Side-chain swaps in a nanobody against a DUF6894 domain-containing protein

The site on this target, a DUF6894 domain-containing protein from Hyphomicrobiales, mixes acidic side chains with aromatic and aliphatic ones across helix, strand and loop. A binder has to cover the nonpolar surface without stripping water from charged groups and leaving them unpaired.

Target sequence: MPRFFFDTDDGNFRNLDDEGFELLSIEAARIEALDALPDMARNKLPAQDHRTYSVRVRDEAGTVVYSATLDLVGEWHIPRAGS

Starting nanobody (VHH) sequence: QLQLVESGGGLVQPGGSLRLSCEASGFTNDYGMRGWYRQAPGKQRELVAYIPRDELPEYADSVKGRFTISRDNAKNTVYLQMNSLRPEDTAIYYCAKRDVDADGRLTLYWGKGTPVTVSS

A model of the two together, with the target as the first chain:
Amino acid sequence: MPRFFFDTDDGNFRNLDDEGFELLSIEAARIEALDALPDMARNKLPAQDHRTYSVRVRDEAGTVVYSATLDLVGEWHIPRAGS
Amino acid sequence: QLQLVESGGGLVQPGGSLRLSCEASGFTNDYGMRGWYRQAPGKQRELVAYIPRDELPEYADSVKGRFTISRDNAKNTVYLQMNSLRPEDTAIYYCAKRDVDADGRLTLYWGKGTPVTVSS
């Protein structure tokens, strides 16, 4: 049963997954990496104009087999006080 | 508080059927991966069935054609229909749900398990 490891970075914490969990396929691991990105943003979304969330999927050999990034980019279209 | 509550385990004869249920509560994400793992005495825990958020379920080869996972999102519940049960299906069955913790770690949250015994 293949085991996959999910390294994450939410903009504040970078985590190396040393536990992982078993999934039936590499496609399942890809889906879970993609599905985790909005959950990371939901848990921690400070009021900032730039934020990057990332997940890297490693197999048991330590090879990165998939990665994904979710980027927030905010922009003011009006002048800001004190700027 | 986060909870996964399994039910439906028990003693059944070979060739019989059981239906396991797992209700989730307290999670901020009411969708996402749900799965059933099992652990037989002296063996490692293994995945038998899982259902991703928006994709078709997947099954271990040992249970294909006999087990069916399904999801009722309105009840935040997953089911495992187990048909044509065999003595080698004897195990503690655990439901699992993927979660993302406050530090951004991707983990499985586990129920306490429900025992299934297949014996004459």

Nothing here is measured in a laboratory: all structures are predicted, and each effect is judged from the computed interface. Residues are numbered sequentially along each chain, not by an antibody scheme. Each trial modifies the reference, meaning the best design up to that point, and is compared with it.

Trial 1. R98→H + D103→S alters CDR3, where R98 forms salt bridges with target E32 and D39, and D103 rests against target F13. Carrying both swaps, the binder is about unchanged in predicted binding, and neither is kept. H98 lacks the salt bridges but contacts target F21 and E32 and hydrogen-bonds to the latter, which may compensate. S103 leaves target F13 but retains the backbone hydrogen bond to target N15.

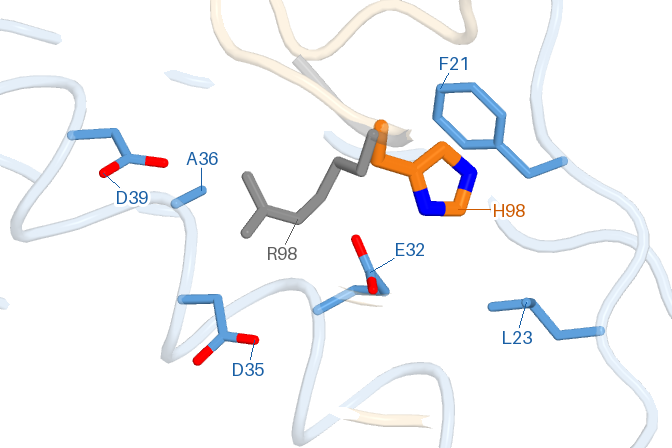
R98→H near target F21, E32, D35 and D39, with the old side chain gray, the new one orange and target residues blue. Only one of the repeated predictions is pictured each time, with dashes for its possible hydrogen bonds; the text goes by what most predictions agree on, which may be fewer bonds.

Trial 2. L108→W enlarges a CDR3 residue that lies against target F21. The predicted effect on binding is neutral, and the reference stands. W108 reaches target F6 as well as F21, and binder Y37 and W110 also meet that F21 ring. Extra aromatic contact here appears to add little.

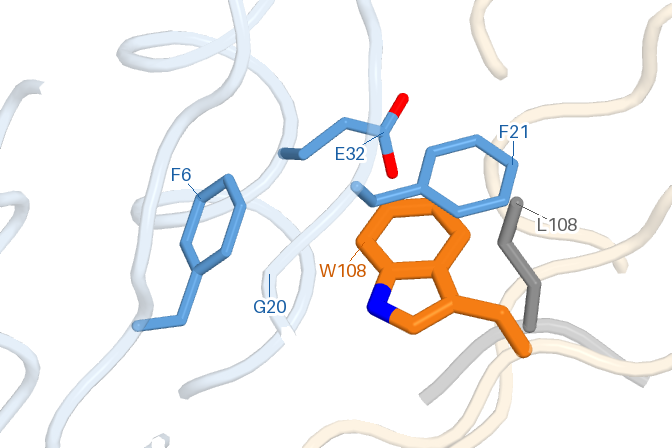
L108→W beside target F6 and F21.

Trial 3. Y50→V removes a CDR2 ring that covers target L24 and A28. The swap is expected to leave the complex about as stable, and is set aside. V50 only grazes target L24, while binder Y31 gains contact with target D35, P38 and D39, possibly offsetting the loss.

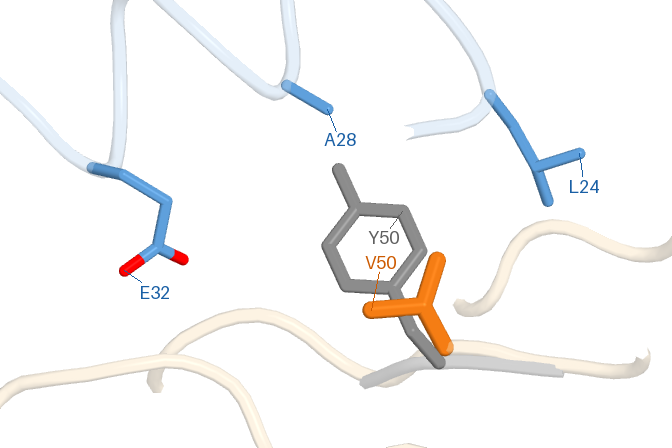
Y50→V beside target L24, A28 and E32.

Trial 4. T28→E places an acid in CDR1, where threonine just brushes target R42 and N43. With this swap, the binder is predicted to match the reference, which is retained. E28 finds no lasting partner on the target, so its charge probably stays in solvent.

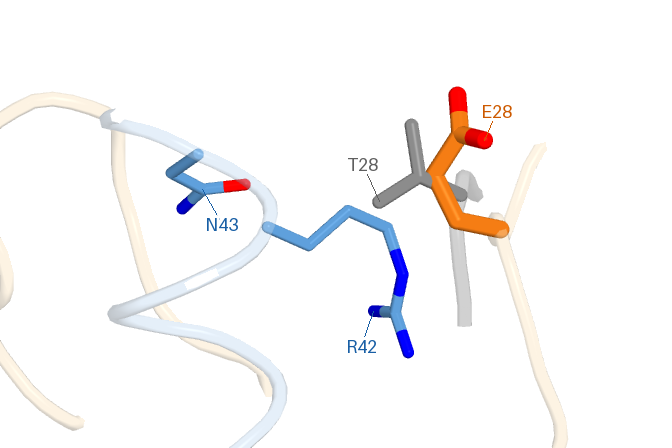
T28→E near target R42 and N43.

Trial 5. V100→H replaces a CDR3 valine that sits on target A36, D39 and M40 and bonds through its backbone to target N43. The effect on modelled binding is strongly detrimental, and valine stays. The variant cannot be placed reliably on the target, so its contacts are unknown. A larger, more polar ring plausibly fits poorly against this stretch of helix.

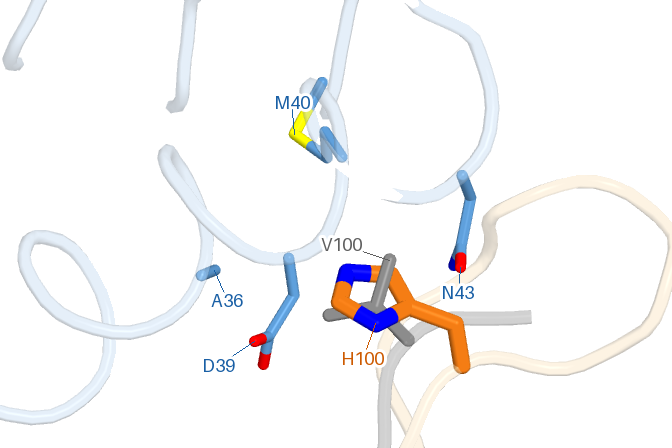
V100→H with target A36, D39, M40 and N43.

Trial 6. R53→Y + L106→Y changes the CDR2 arginine paired with target D35 and the CDR3 leucine lying on target F6 and A36. The pair is expected to weaken the complex greatly and is dropped. No dependable bound structure emerges. Loss of the salt bridge, crowding by Y106 or both could be responsible.

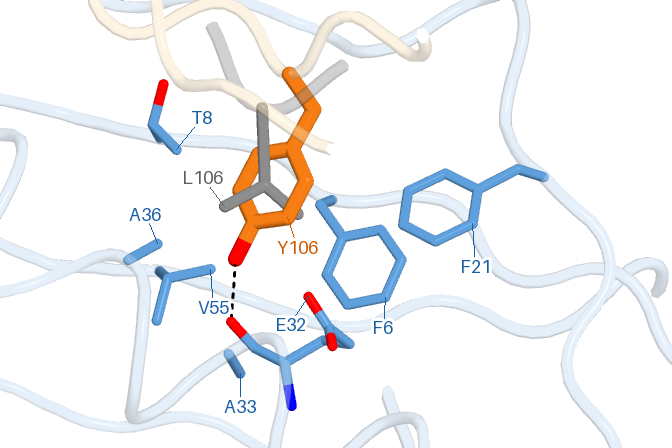
L106→Y among target F6, T8, F21, A36 and V55.

Trial 7. L106→I moves the branch point of the side chain that touches target F6 and A36. Carrying it, the binder is improved in predicted binding and becomes the reference. I106 keeps both contacts and adds target T8, F21 and V55. Since the two residues are isomers, the gain likely comes from a closer match to the shape of this largely nonpolar pocket.

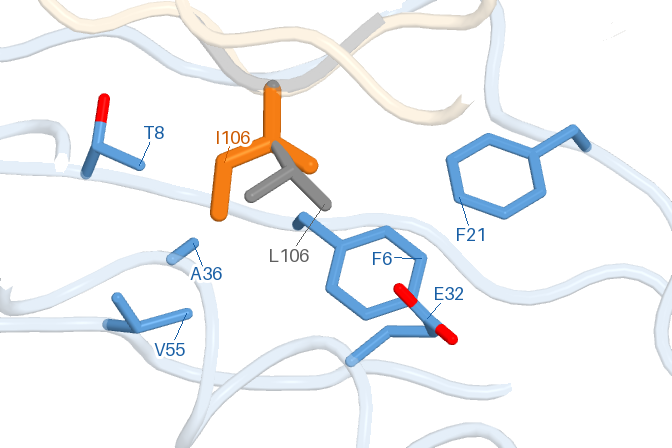
L106→I among target F6, T8, F21, A36 and V55.

Trial 8. G32→A adds a methyl group in CDR1, where glycine makes marginal contact with target E32. The computed effect on binding is favorable, and the swap joins the reference. A32 itself only skims target D35, but that aspartate gains a hydrogen bond from binder N29 and a salt bridge from binder R98. Binder M33 loses a backbone hydrogen bond to target E32. Alanine may act indirectly, by restricting the loop and positioning nearby side chains.

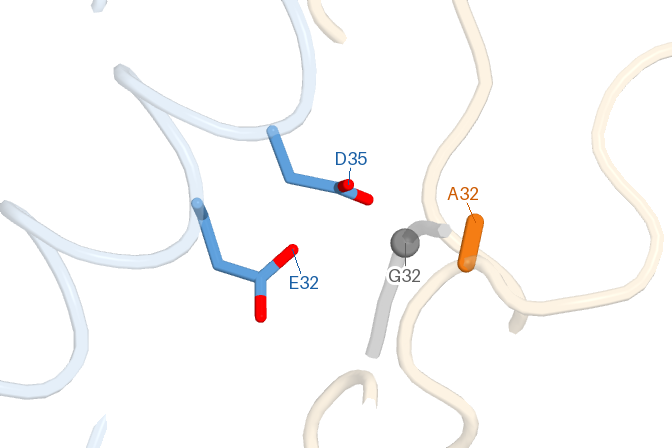
Binder G32→A near target E32 and D35.

Trial 9. A102→S adds a hydroxyl to a CDR3 residue with a backbone hydrogen bond to target K44. The complex is expected to be essentially unaffected, and alanine is retained. S102 keeps that bond, which needs no particular side chain. Hydrogen bonds from binder N29 to target D35 and from binder L47 to target E22 lapse without evident cost.

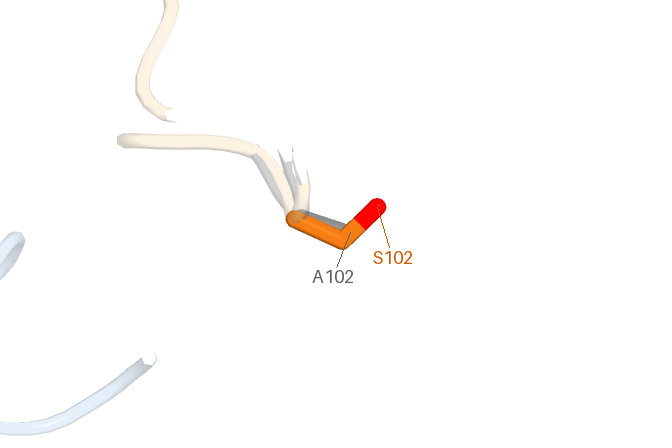
A102→S, with no target residue close enough to be drawn.

Trial 10. E58→T shortens a CDR2 residue that, in the reference, lightly touches target L24, S25 and A28. The binder carrying it is about unchanged in modelled binding, so the reference stands. T58 settles against target L24, while binder N29 loses its bond to target D35. The charge at binder position 58 seems dispensable.

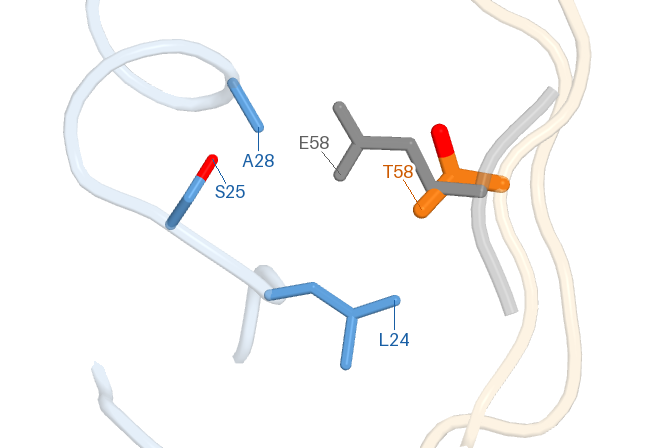
E58→T beside target L24, S25 and A28.

Trial 11. A102→R puts a long, cationic side chain at the position whose backbone bonds to target K44. The predicted effect is neutral, and the swap is not kept. R102 preserves the bond and adds no contact, suggesting that it points into solvent.

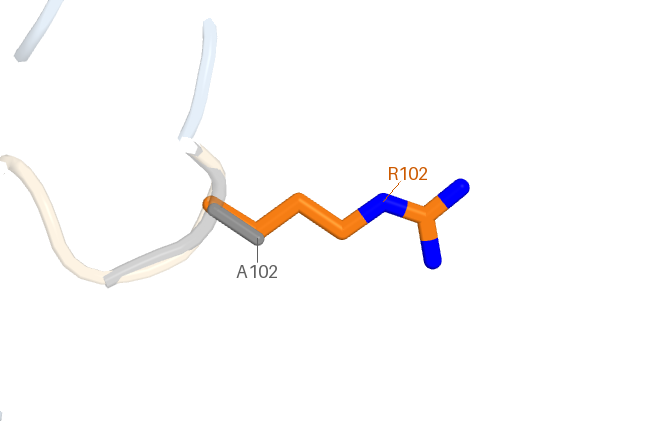
A102→R, with no target residue within drawing distance.

Trial 12. Y59→L replaces a CDR2 aromatic at the fringe of target L24. The swap is expected to leave the strength of the complex much the same, and tyrosine stays. L59 touches that leucine just as faintly, consistent with a peripheral position.

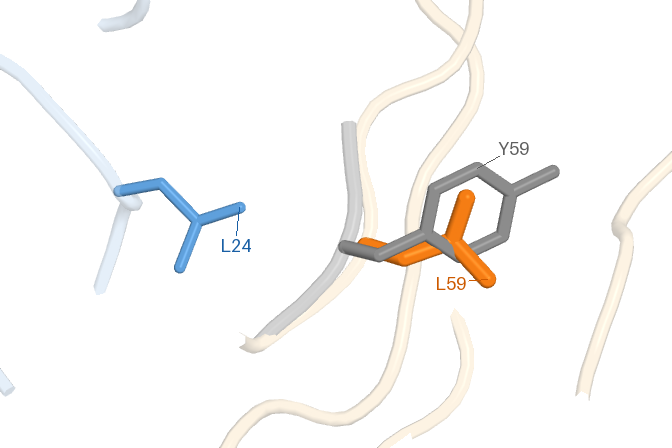
Y59→L near target L24.

Trial 13. I106→N introduces an amide where isoleucine contacts target F6, T8, F21, A36 and V55. Carrying it, the binder is impaired in predicted binding, and isoleucine is kept. N106 holds only target F6 and A36. Binder D99 also comes close to the like-charged target D39, and binder N29 and D103 lose contacts. Asparagine probably fills the pocket less well and pays a penalty for shedding water there.

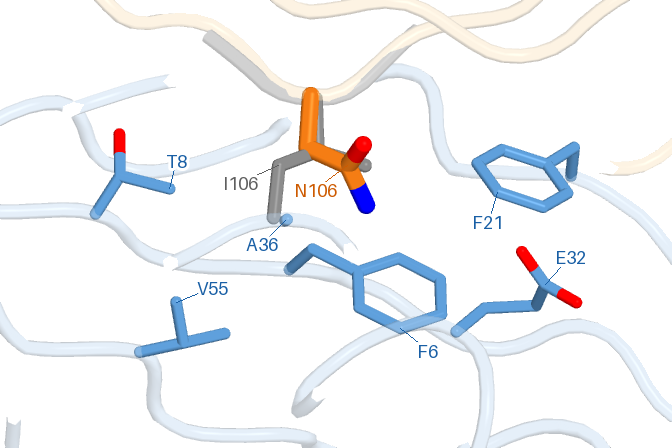
I106→N among target F6, T8, F21, A36 and V55.

Trial 14. P52→N + T107→G changes two residues with only glancing contacts, P52 in CDR2 with target I31 and E32, and T107 in CDR3 with target F21. The effect on computed binding is favorable, and both enter the reference. The new residues touch the target as lightly as the old. Elsewhere, binder M33 and R98 now meet target F21, and binder Y50 hydrogen-bonds to the backbone of target L24, while binder E55 leaves target I31 and binder I106 leaves target F21. Greater backbone freedom may let the loops resettle, but neither swap can be credited alone.

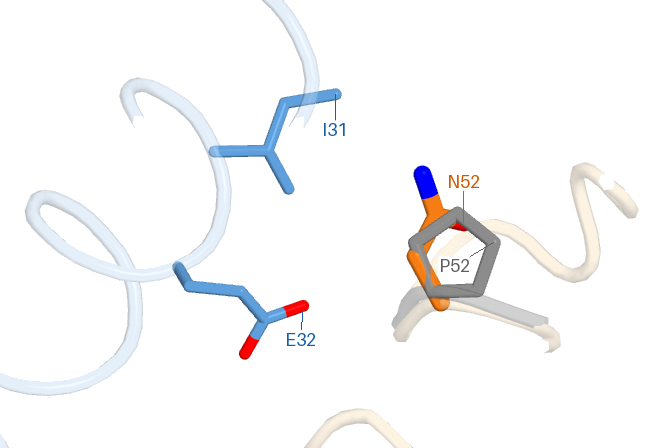
P52→N near target I31 and E32.

Trial 15. R98→L replaces an arginine that now forms salt bridges with target E32, D35 and D39 and lies against target F21 and A36. The swap is expected to weaken the complex severely and is discarded. L98 touches only target E32, and binder N29 and Y50 lose their hydrogen bonds to target D35 and L24, respectively. A purely nonpolar side chain likely leaves the acidic cluster poorly satisfied.

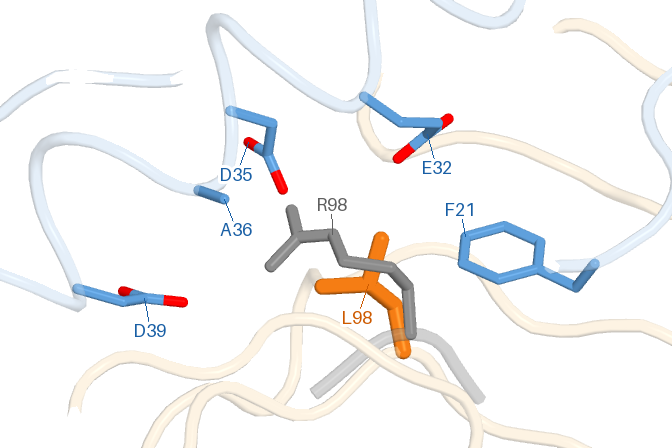
R98→L with target F21, E32, D35, A36 and D39.

Trial 16. A102→S is applied to the updated reference, where alanine still has its backbone bond to target K44. The binder is about unchanged in predicted binding, and alanine remains. This time S102 merely brushes target K44 and binder D103 comes away from target F13, so these contacts appear to count for little.

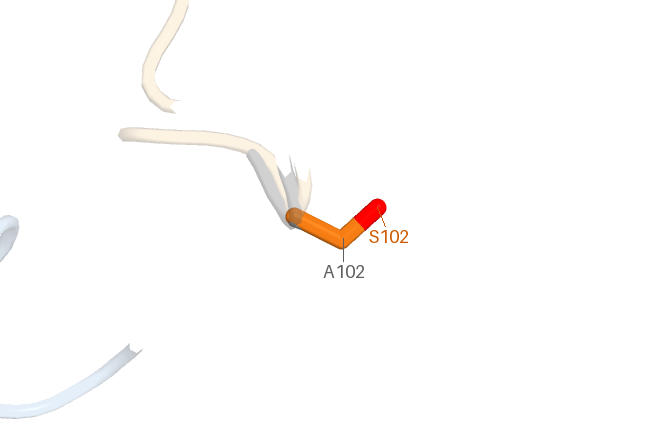
A102→S, with no target residue near enough to show.

Trial 17. R98→N puts a short, neutral amide in place of the arginine paired with target E32, D35 and D39. The modelled effect on binding is strongly detrimental, and arginine stays. N98 makes only a hydrogen bond to target E32, binder D99 approaches the like-charged target D39, and binder N29, M33 and L47 lose contacts. The position seems to need polar bonding and packing together, which arginine and histidine supply and leucine and asparagine do not. Histidine, however, appears only in an earlier background and alongside another swap.

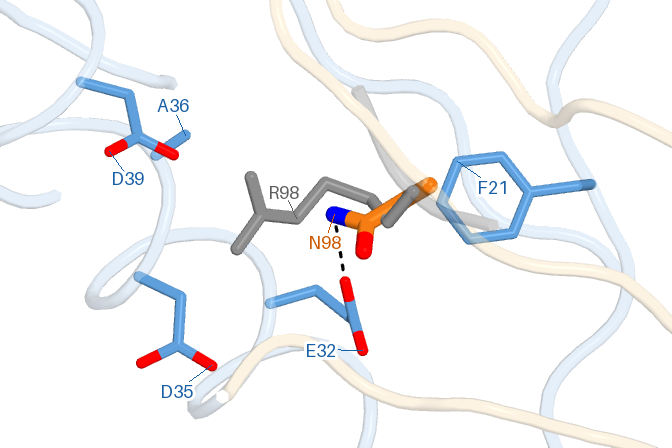
R98→N with target F21, E32, D35, A36 and D39.

Trial 18. A102→E + D103→T shifts a negative charge along CDR3, at residues whose backbones bond to target K44 and N15, respectively; D103 also touches target F13. The pair is expected to leave the complex about as strong, and is not adopted. Both backbone bonds persist while the contact with target F13 is lost, suggesting that this segment engages mainly through its main chain.

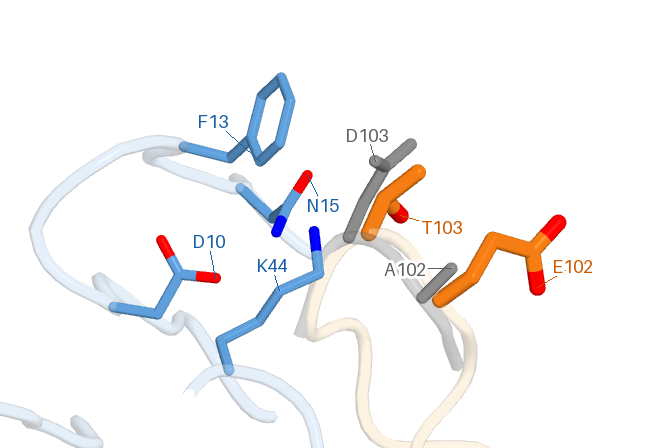
A102→E + D103→T near target D10, F13, N15 and K44.

Trial 19. Y50→F removes the hydroxyl from a residue that covers target L23, L24 and A28 and hydrogen-bonds to the target backbone at L24. Carrying it, the binder is level with the reference in predicted binding, and tyrosine is retained. F50 loses the bond but keeps the packing, so the hydroxyl seems to contribute little. Binder M33 shifts from target F21 to L23, and binder R98 also leaves target F21.

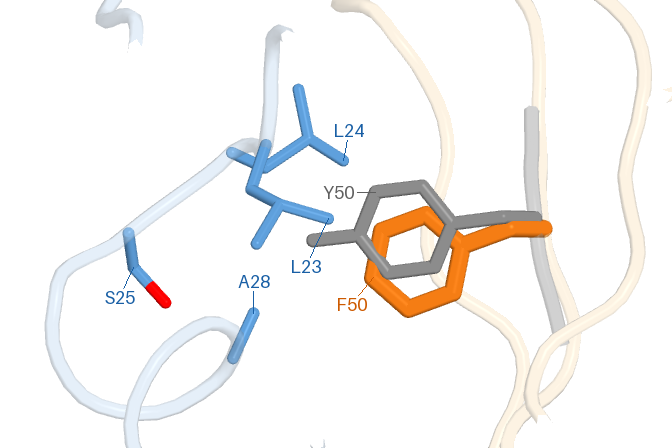
Y50→F beside target L23, L24, S25 and A28.

The best design of the series carries G32→A + P52→N + L106→I + T107→G. Its predicted binding is far better than that of the start, and its interface is modelled with confidence.

Final sequence: QLQLVESGGGLVQPGGSLRLSCEASGFTNDYAMRGWYRQAPGKQRELVAYINRDELPEYADSVKGRFTISRDNAKNTVYLQMNSLRPEDTAIYYCAKRDVDADGRIGLYWGKGTPVTVSS

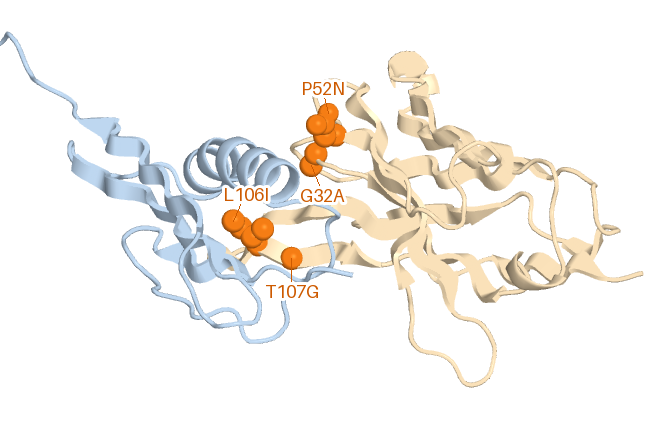
The whole final complex, with the target pale blue, the binder pale orange and side chains that differ from the start as orange spheres.

The predictions favor a binder whose CDR3 meets both the acidic and the nonpolar parts of the site. Arginine at binder position 98 pairs with target E32, D35 and D39, valine at 100 fits against target A36 and M40, and isoleucine at 106 fills the pocket formed by target F6, T8, A36 and V55. Binder N29 and R53 give the acidic helix further polar partners, while framework L47 covers target L23 and L24, although no trial isolates these residues. Alanine at binder position 32, and asparagine at 52 together with glycine at 107, are also favored, probably for their influence on loop shape.

Binder positions 28, 50, 58, 59, 102, 103 and 108 tolerate the swaps tried, with no clear predicted gain. The changes to avoid, on these predictions, are leucine or asparagine at 98, histidine at 100, asparagine at 106, and the combination of tyrosines at 53 and 106.